# Mutating an antibody Fv against clostridial HPr

The target is HPr from Clostridia, a small phosphocarrier protein of the bacterial sugar phosphotransferase system. The site combines two helical stretches with a neighboring strand and its loops.

Target sequence: MKTEKITLKNETGLHARPASEIVKIASKYQSTINLIVDGKTINAKSILNIMAAGIKSSTEIEIQCDGADEESAMKELLKAFENNFGE

Starting Fv: VH: EVQLVESGGGLVQPGGSLRLSCVASGFTLSNYQMNWVRQAPGKGLEWLSYIFLPFDFTYYADSVKGRFTISRDNAKNSMYLQMNSLRAEDTAVYYCVRQPYDVSSLRFFDGDDSWGQGTLVTVSS VL: DIVMTQSPLSLPVTPGEPASISCRSSQSFANVPIKFFDWYLQKPGQSPQLLIYLDNKRASGVPDRFSGSGSGTDFTLKISRVEAEDVGVYYCMQSYNPYTFGQGTRLEIK

Predicted complex (target, then binder):
């Protein structure tokens, strides 16, 4: 399992556009991918789960990738967070 | 008033194709996750596919993946299900369904869903 | 896929009596921010309609004799006093990903 912590930079939180980008990336991989926020587990392959979590700007997010392709999944996800989902 | 109307069902031979249509009124279809669900005669409900904004993100149940394609036409406020390589076990009433959550906004909506009346697909020789 | 297993599959009830339907998921949801469990009713000859969403919230127009609850793998729909209009097939559903329904529980008046 690969685990990394990041802080969400975008001012509006994980709204529809960032959420859809996370799901698009996560769905490419066979690994189980979760976002952990305040001890709650959010399925990163589910747009509804991400949107409903109401993750706001400046929130610390723990990304967990667990599977054969976990390293590649983590790298692409971290890059998306760093690039602020093209915003 | 929210309404969904399915059409395009009918009798088709195994291996054939059909295209189902779902026309929405009373809301903007592209603001919601939309689903196809089927019910075989005398059986329970089976989710098949959804489509979600903003990028036409689609997802399919394993039972139909590679054979069925969900799509939409925003100008017509309509959703479609293209069904190829049909089998006898695809015989069912097909429903289009609006997810009860408005995910285009930052708010959870008030728990109303909407189902069409269904369209019957019969796959038989 | 997450399997949803309902019990009972057939539920004959005397009018005015309570009813309870169980749904068990193959995956635990103890540590989720939102419980995406819904209950649907399909009355004879009709399309399904939402009764309960997000585990325990009643949909618009649903009487308060219907209630939902649950945690982990075990989810329950309760009807405090069954009426003739409650006849139909009840389905639980999880909407995490992918979406799956339970097998259905047919409620009938004795």
């Amino acid at each position: 399992m690969k685990t990394e912590k990041i802080t969400l930079k975008n001012e509006t939180g994980l709204h529809a556009r960032p959420a859809s980008e996370i799901v698009k990336i996560a769905s490419k991989y066979q690994s189980t991918i979760n976002l952990i926020v305040d001890g709650k587990t959010i399925n990163a392959k589910s747009i509804l789960n991400i949107m409903a979590a109401g993750i706001k700007s400046s929130t610390e997010i723990e990304i967990q990738c667990d599977g054969a392709d976990e390293e590649s999944a983590m790298k692409e996800l971290l890059k998306a967070f760093e690039n602020n989902f093209g915003e | 008033e929210v309404q969904l109307v399915e059409s395009g069902g009918g009798l088709v031979q195994p291996g054939g194709s059909l295209r189902l249509s779902c026309v929405a009124s009373g809301f903007t279809l592209s603001n919601y996750q939309m689903n196809w669900v089927r019910q075989a005669p005398g059986k329970g409900l089976e989710w098949l596919s959804y489509i979600f904004l903003p990028f036409d993100f689609t997802y399919y149940a394993d039972s139909v993946k590679g054979r069925f394609t969900i799509s939409r036409d925003n100008a017509k406020n309509s959703m479609y299900l293209q069904m190829n390589s049909l089998r006898a076990e695809d015989t069912a009433v097909y429903y289009c369904v609006r997810q009860p959550y408005d995910v285009s906004s930052l708010r959870f909506f008030d728990g109303d869903d909407s189902w069409g009346q269904g369209t019957l697909v019969t796959v038989s020789s | 896929d997450i399997v949803m297993t309902q019990s009972p599959l057939s539920l004959p009830v005397t009018p005015g009596e309570p009813a309870s339907i169980s749904c068990r998921s193959s995956q635990s949801f103890a540590n989720v921010p939102i419980k995406f469990f819904d209950w649907y009713l399909q009355k004879p000859g009709q399309s399904p309609q939402l009764l309960i969403y997000l585990d325990n919230k009643r949909a618009s127009g649903v009487p308060d004799r219907f209630s939902g609850s649950g945690s982990g793998t075990d989810f329950t729909l309760k009807i405090s006093r069954v009426e003739a209009e409650d006849v139909g097939v009840y389905y639980c559903m999880q909407s995490y990903n992918p979406y799956t329904f339970g097998q259905g529980t047919r409620l009938e008046i004795k």

Numbering runs sequentially along each chain, without an antibody scheme. Binder residues are marked VH or VL, and unmarked contact partners belong to the target. Every structure and binding outcome here is computed, with nothing measured.

## VH S105F/F108I

In CDR-H3, VH S105 has no steady contact, while VH F108 rests against A52. Mutating both is predicted to weaken binding. The design has no reliable pose, and the two effects cannot be separated.

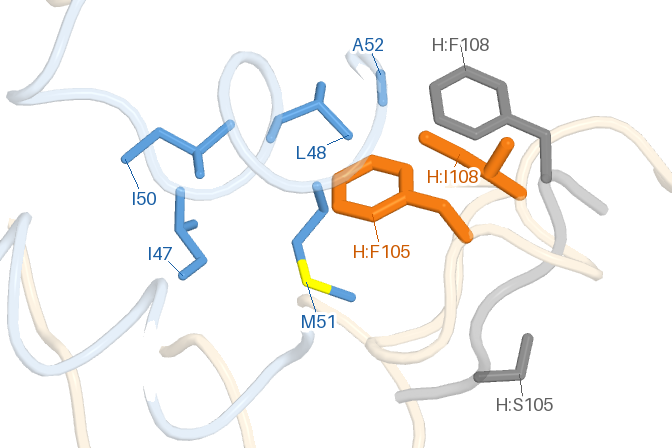
VH S105F/F108I laid onto the earlier pose near target I47, L48, M51 and A52, with old side chains gray, new ones orange and target residues blue. Here and below, any dashes link polar atoms that lie close in one sampled model; only those that persist from model to model count as bonds in the text.

## VH F55A

VH F55, in CDR-H2, lies against helical R17 and S20. With alanine here, predicted affinity decreases. The Fv cannot be placed with confidence, probably because a methyl group cannot cover the helix surface as the ring does.

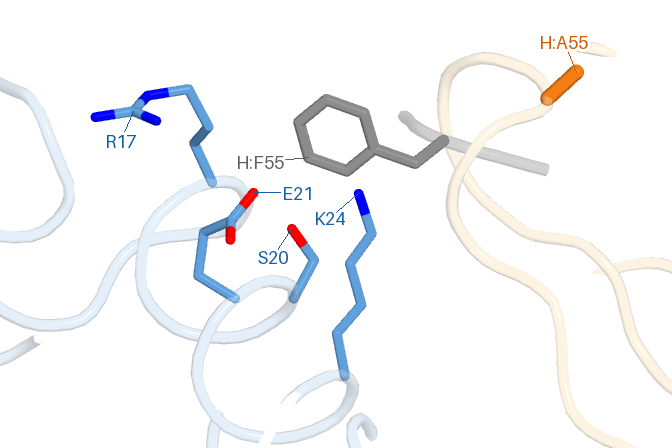
VH F55A beside target R17, S20, E21 and K24.

## VH F52M/VL N31H

VH F52 contacts I47, and VL N31 in CDR-L1 hydrogen-bonds to T41, backbone to backbone. The double mutation is computed to be unfavorable. No dependable pose emerges, and either change could be responsible.

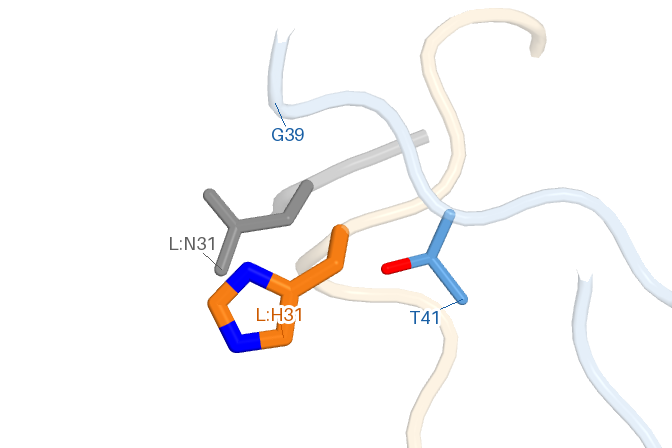
VL N31H near target G39 and T41.

## VH S105N

This mutation puts an amide at VH S105, which makes no lasting contact. Predicted affinity is essentially unchanged, and the starting Fv remains the working design. Asparagine finds no partner either, which likely explains the indifference.

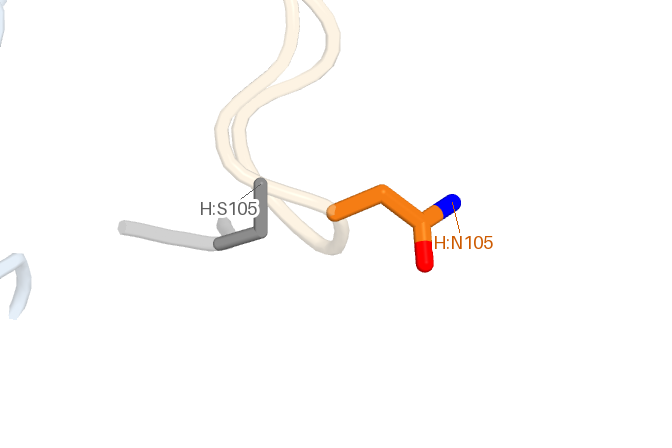
VH S105N, with no target residue close enough to draw.

## VH Y101R

The ring of VH Y101, in CDR-H3, sits against L48. The arginine design is a poorer predicted binder. Its pose is uncertain, but a charged group is plausibly a bad neighbor for a leucine.

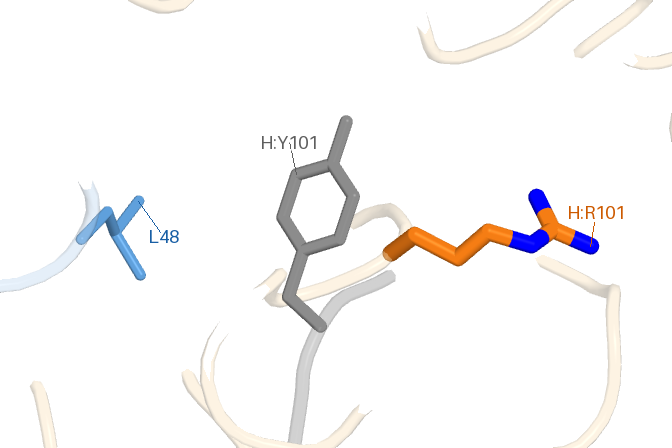
VH Y101R next to target L48.

## VL N31H

Here the only change is at VL N31, the backbone partner of T41. Histidine is disfavored by the calculation. With no trustworthy pose, I can only infer that the ring disturbs the loop's approach to the strand. This mutation could by itself account for the result with VH F52M.

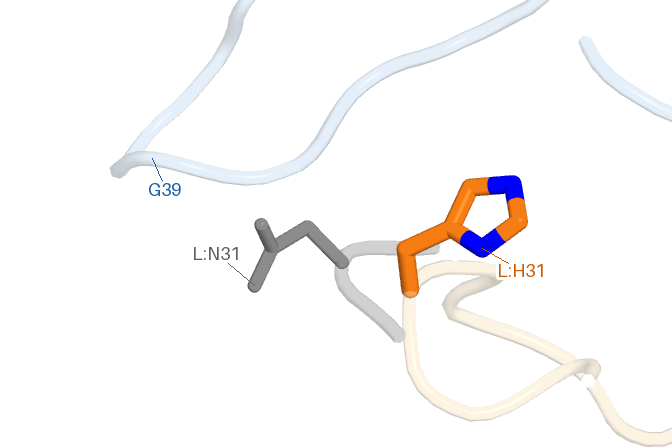
VL N31H near target G39.

## VL F36D

VL F36 covers L48, N49 and A52. Replacing it with aspartate leaves predicted binding about the same, and the mutation is not kept. VL D36 only grazes S46 and N49, but VL P33 gains contact with A52, which may offset the lost packing.

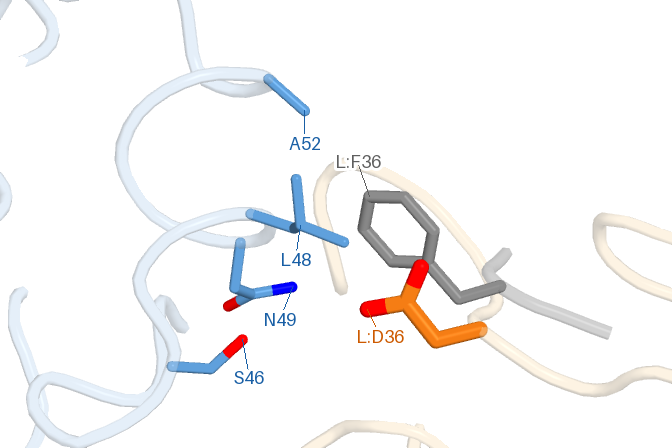
VL F36D among target S46, L48, N49 and A52.

## VL N31Y

Tyrosine now replaces VL N31 at the backbone link to T41. The change is predicted to weaken binding. As with histidine, no convincing pose results, suggesting that aromatic side chains fit poorly where the main chains meet.

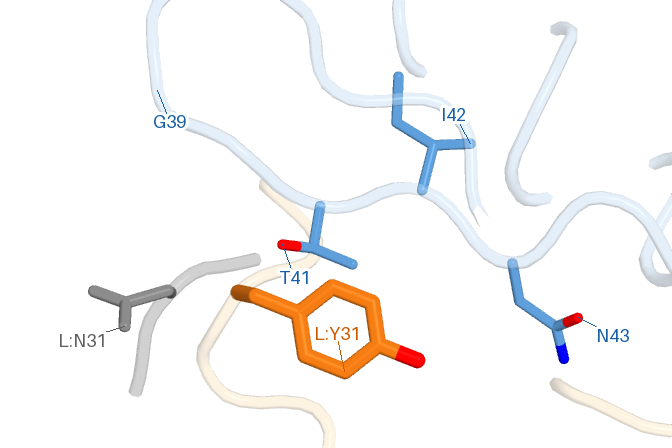
VL N31Y beside target G39, T41, I42 and N43.

## VH F108H/VL Y96I

VH F108 touches A52, and VL Y96 in CDR-L3 leans on N49. Together, the mutations are computed to be neutral, so neither is retained. VH H108 has no steady contact, but VH L106 moves onto A52 and VL I96 makes a backbone hydrogen bond to N43. Gains and losses may cancel.

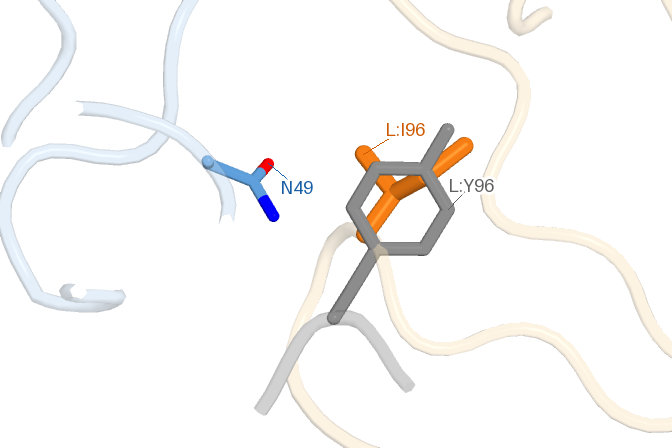
VL Y96I next to target N49.

## VH F52L/L106W

VH F52 rests on I47, whereas VH L106 has no consistent partner. Predicted affinity decreases with this pair. There is no reliable pose to show whether the lost ring or the bulky tryptophan is at fault.

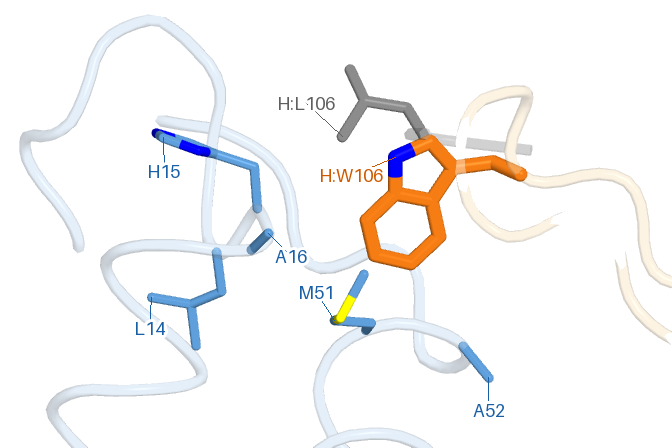
VH L106W near target L14, H15, A16, M51 and A52.

## VL Y96Q

This design changes only VL Y96, the ring against N49. Glutamine is predicted to strengthen binding, and this becomes the working design. VL Q96 makes a backbone hydrogen bond to N43 and also hydrogen-bonds to N49. Isoleucine reached N43 too, so the polar pairing with N49 may be the advantage, although that design carried a second mutation.

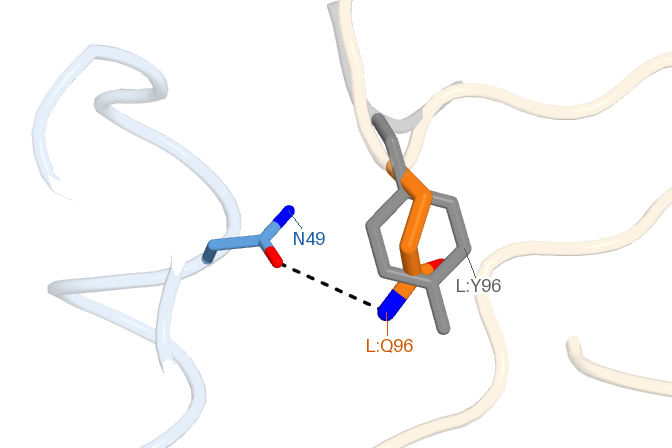
VL Y96Q next to target N49.

## VH L106P

In the new working design, VH L106 just brushes M51. Proline makes no appreciable difference to predicted affinity and is not kept. The faint contact disappears, so it probably contributes little.

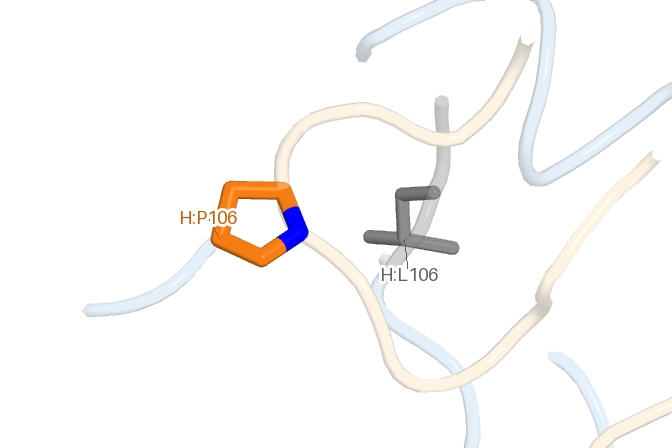
VH L106P, with the old binder laid onto the new pose and no target residue close enough to draw.

## VH F57I/VL N97D

VH F57 lies on V23 and K24, while VL N97 barely reaches N43. The pair is favored by the calculation, and both mutations enter the working design. VH I57 settles against S20 and I47, and VL D97 hydrogen-bonds to N43. A branched aliphatic group suits I47 and a carboxylate is a good acceptor for an amide, but neither mutation is tested alone.

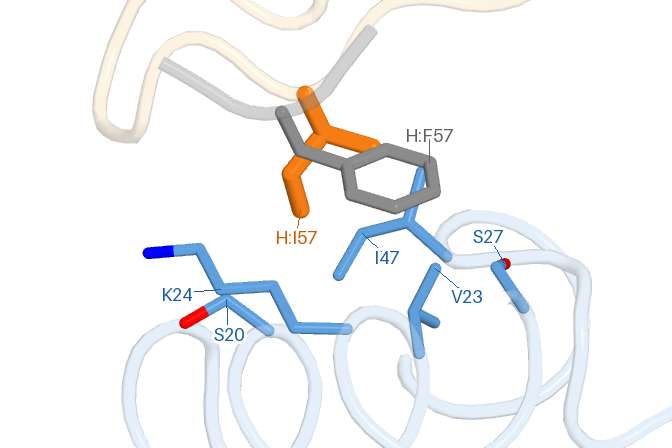
VH F57I among target S20, V23, K24, S27 and I47.

## VL P33A

VL P33 contacts K40, I42 and A53. The alanine design is a better predicted binder and takes over as the working design. VL A33 keeps the I42 contact and adds a backbone-to-backbone hydrogen bond with T41. Proline lacks a backbone NH, so restoring that donor probably helps the loop pair with the strand.

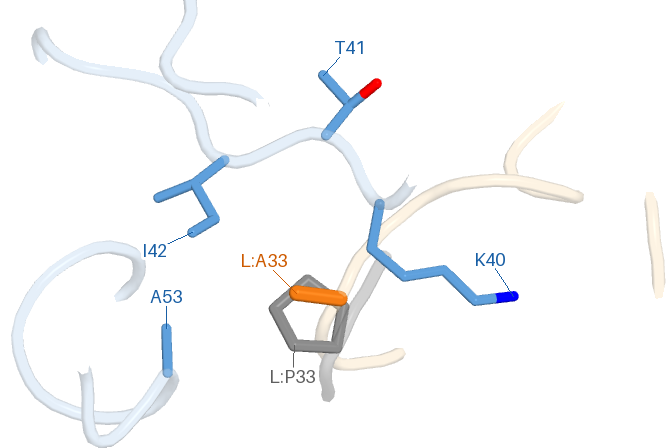
VL P33A beside target K40, T41, I42 and A53.

## VL F36L

VL F36 still spans L48, N49 and A52. With leucine, predicted affinity holds level, and the working design keeps phenylalanine. VL L36 retains L48 and N49 but loses A52, while VL Q96 gains a hydrogen bond to N49. Since aspartate was also tolerated, the ring seems dispensable.

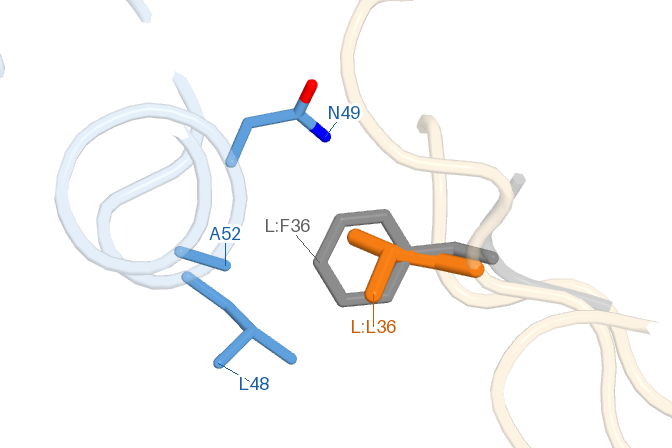
VL F36L against target L48, N49 and A52.

## VH F108Y

VH F108 has no steady target contact in the working design. Adding a hydroxyl is computed to be unfavorable. Tyrosine makes no steady contact either, but VH Q33 loses L48 and VH V103 gains a backbone-to-backbone hydrogen bond with A52. The loop may shift, though these contacts do not clearly explain the result.

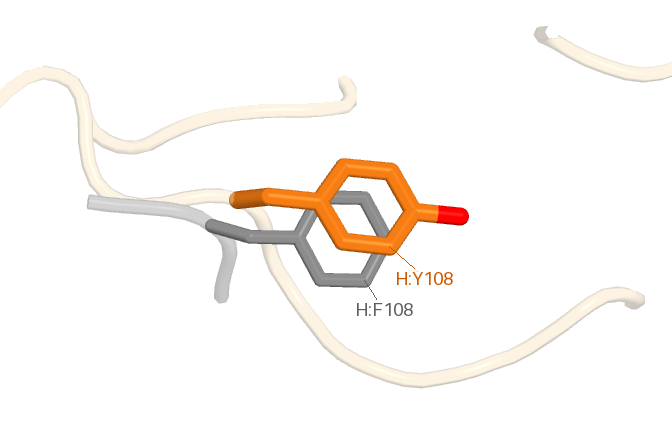
VH F108Y, with no target residue close enough to draw.

## VH L106P/VL S95A

VH L106 lightly touches A52, and VL S95 skims N49. The calculation shows no real preference, and neither mutation is adopted. VH P106 loses its contact and VL A95 still skims N49, while VH F108 and VH F109 pick up M51 and A52, respectively. Both mutated positions appear peripheral.

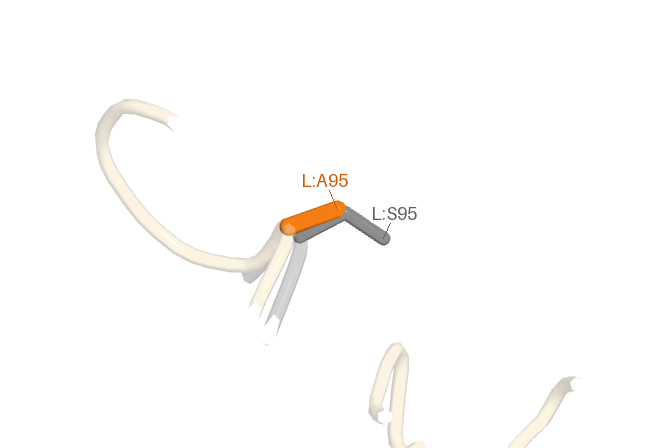
VL S95A, with no target residue close enough to draw.

## The best design

The best design carries VH F57I and VL P33A/Y96Q/N97D. It is a far better predicted binder than the starting Fv, with a moderately confident interface.

Final Fv: VH: EVQLVESGGGLVQPGGSLRLSCVASGFTLSNYQMNWVRQAPGKGLEWLSYIFLPFDITYYADSVKGRFTISRDNAKNSMYLQMNSLRAEDTAVYYCVRQPYDVSSLRFFDGDDSWGQGTLVTVSS VL: DIVMTQSPLSLPVTPGEPASISCRSSQSFANVAIKFFDWYLQKPGQSPQLLIYLDNKRASGVPDRFSGSGSGTDFTLKISRVEAEDVGVYYCMQSQDPYTFGQGTRLEIK

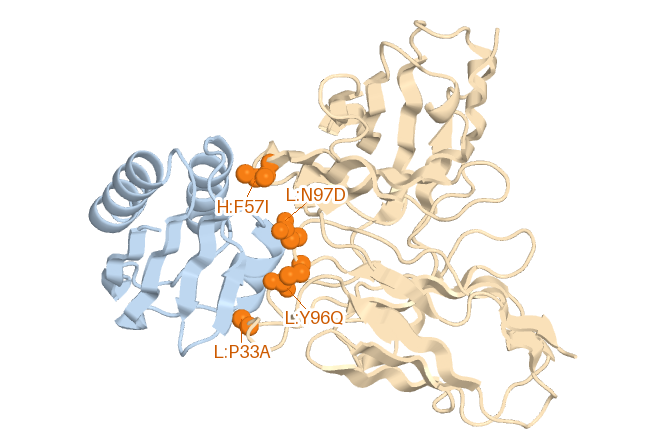
The final complex, with HPr pale blue, the Fv pale orange and side chains that differ from the start as orange spheres.

## What this target wants

Along the strand, the predictions favor hydrogen bonding. VL N31 and VL A33 pair with the backbone of T41, which argues for a compact residue at VL 31 and a free backbone NH at VL 33. Glutamine at VL 96 serves N43 and N49. VH I57 and VL D97 are favored only as a pair, and the aspartate's bond to N43 is not evident in the final model.

On the helices, the predictions favor mostly nonpolar packing. VH F55 covers A16, R17 and S20, VH I57 also meets S20, and VH F52 covers I47 and M51. VH Q33, VH Q99, VH V103 and VL F36 surround L48, while VL I34 rests on A52. VL 36 tolerates quite different side chains, and VH N105 or VH P106 changes little.

The calculations argue against histidine or tyrosine at VL 31, proline at VL 33, alanine at VH 55, arginine at VH 101 and tyrosine at VH 108. Keeping VH F52 is prudent, although its replacements were only tested alongside other mutations.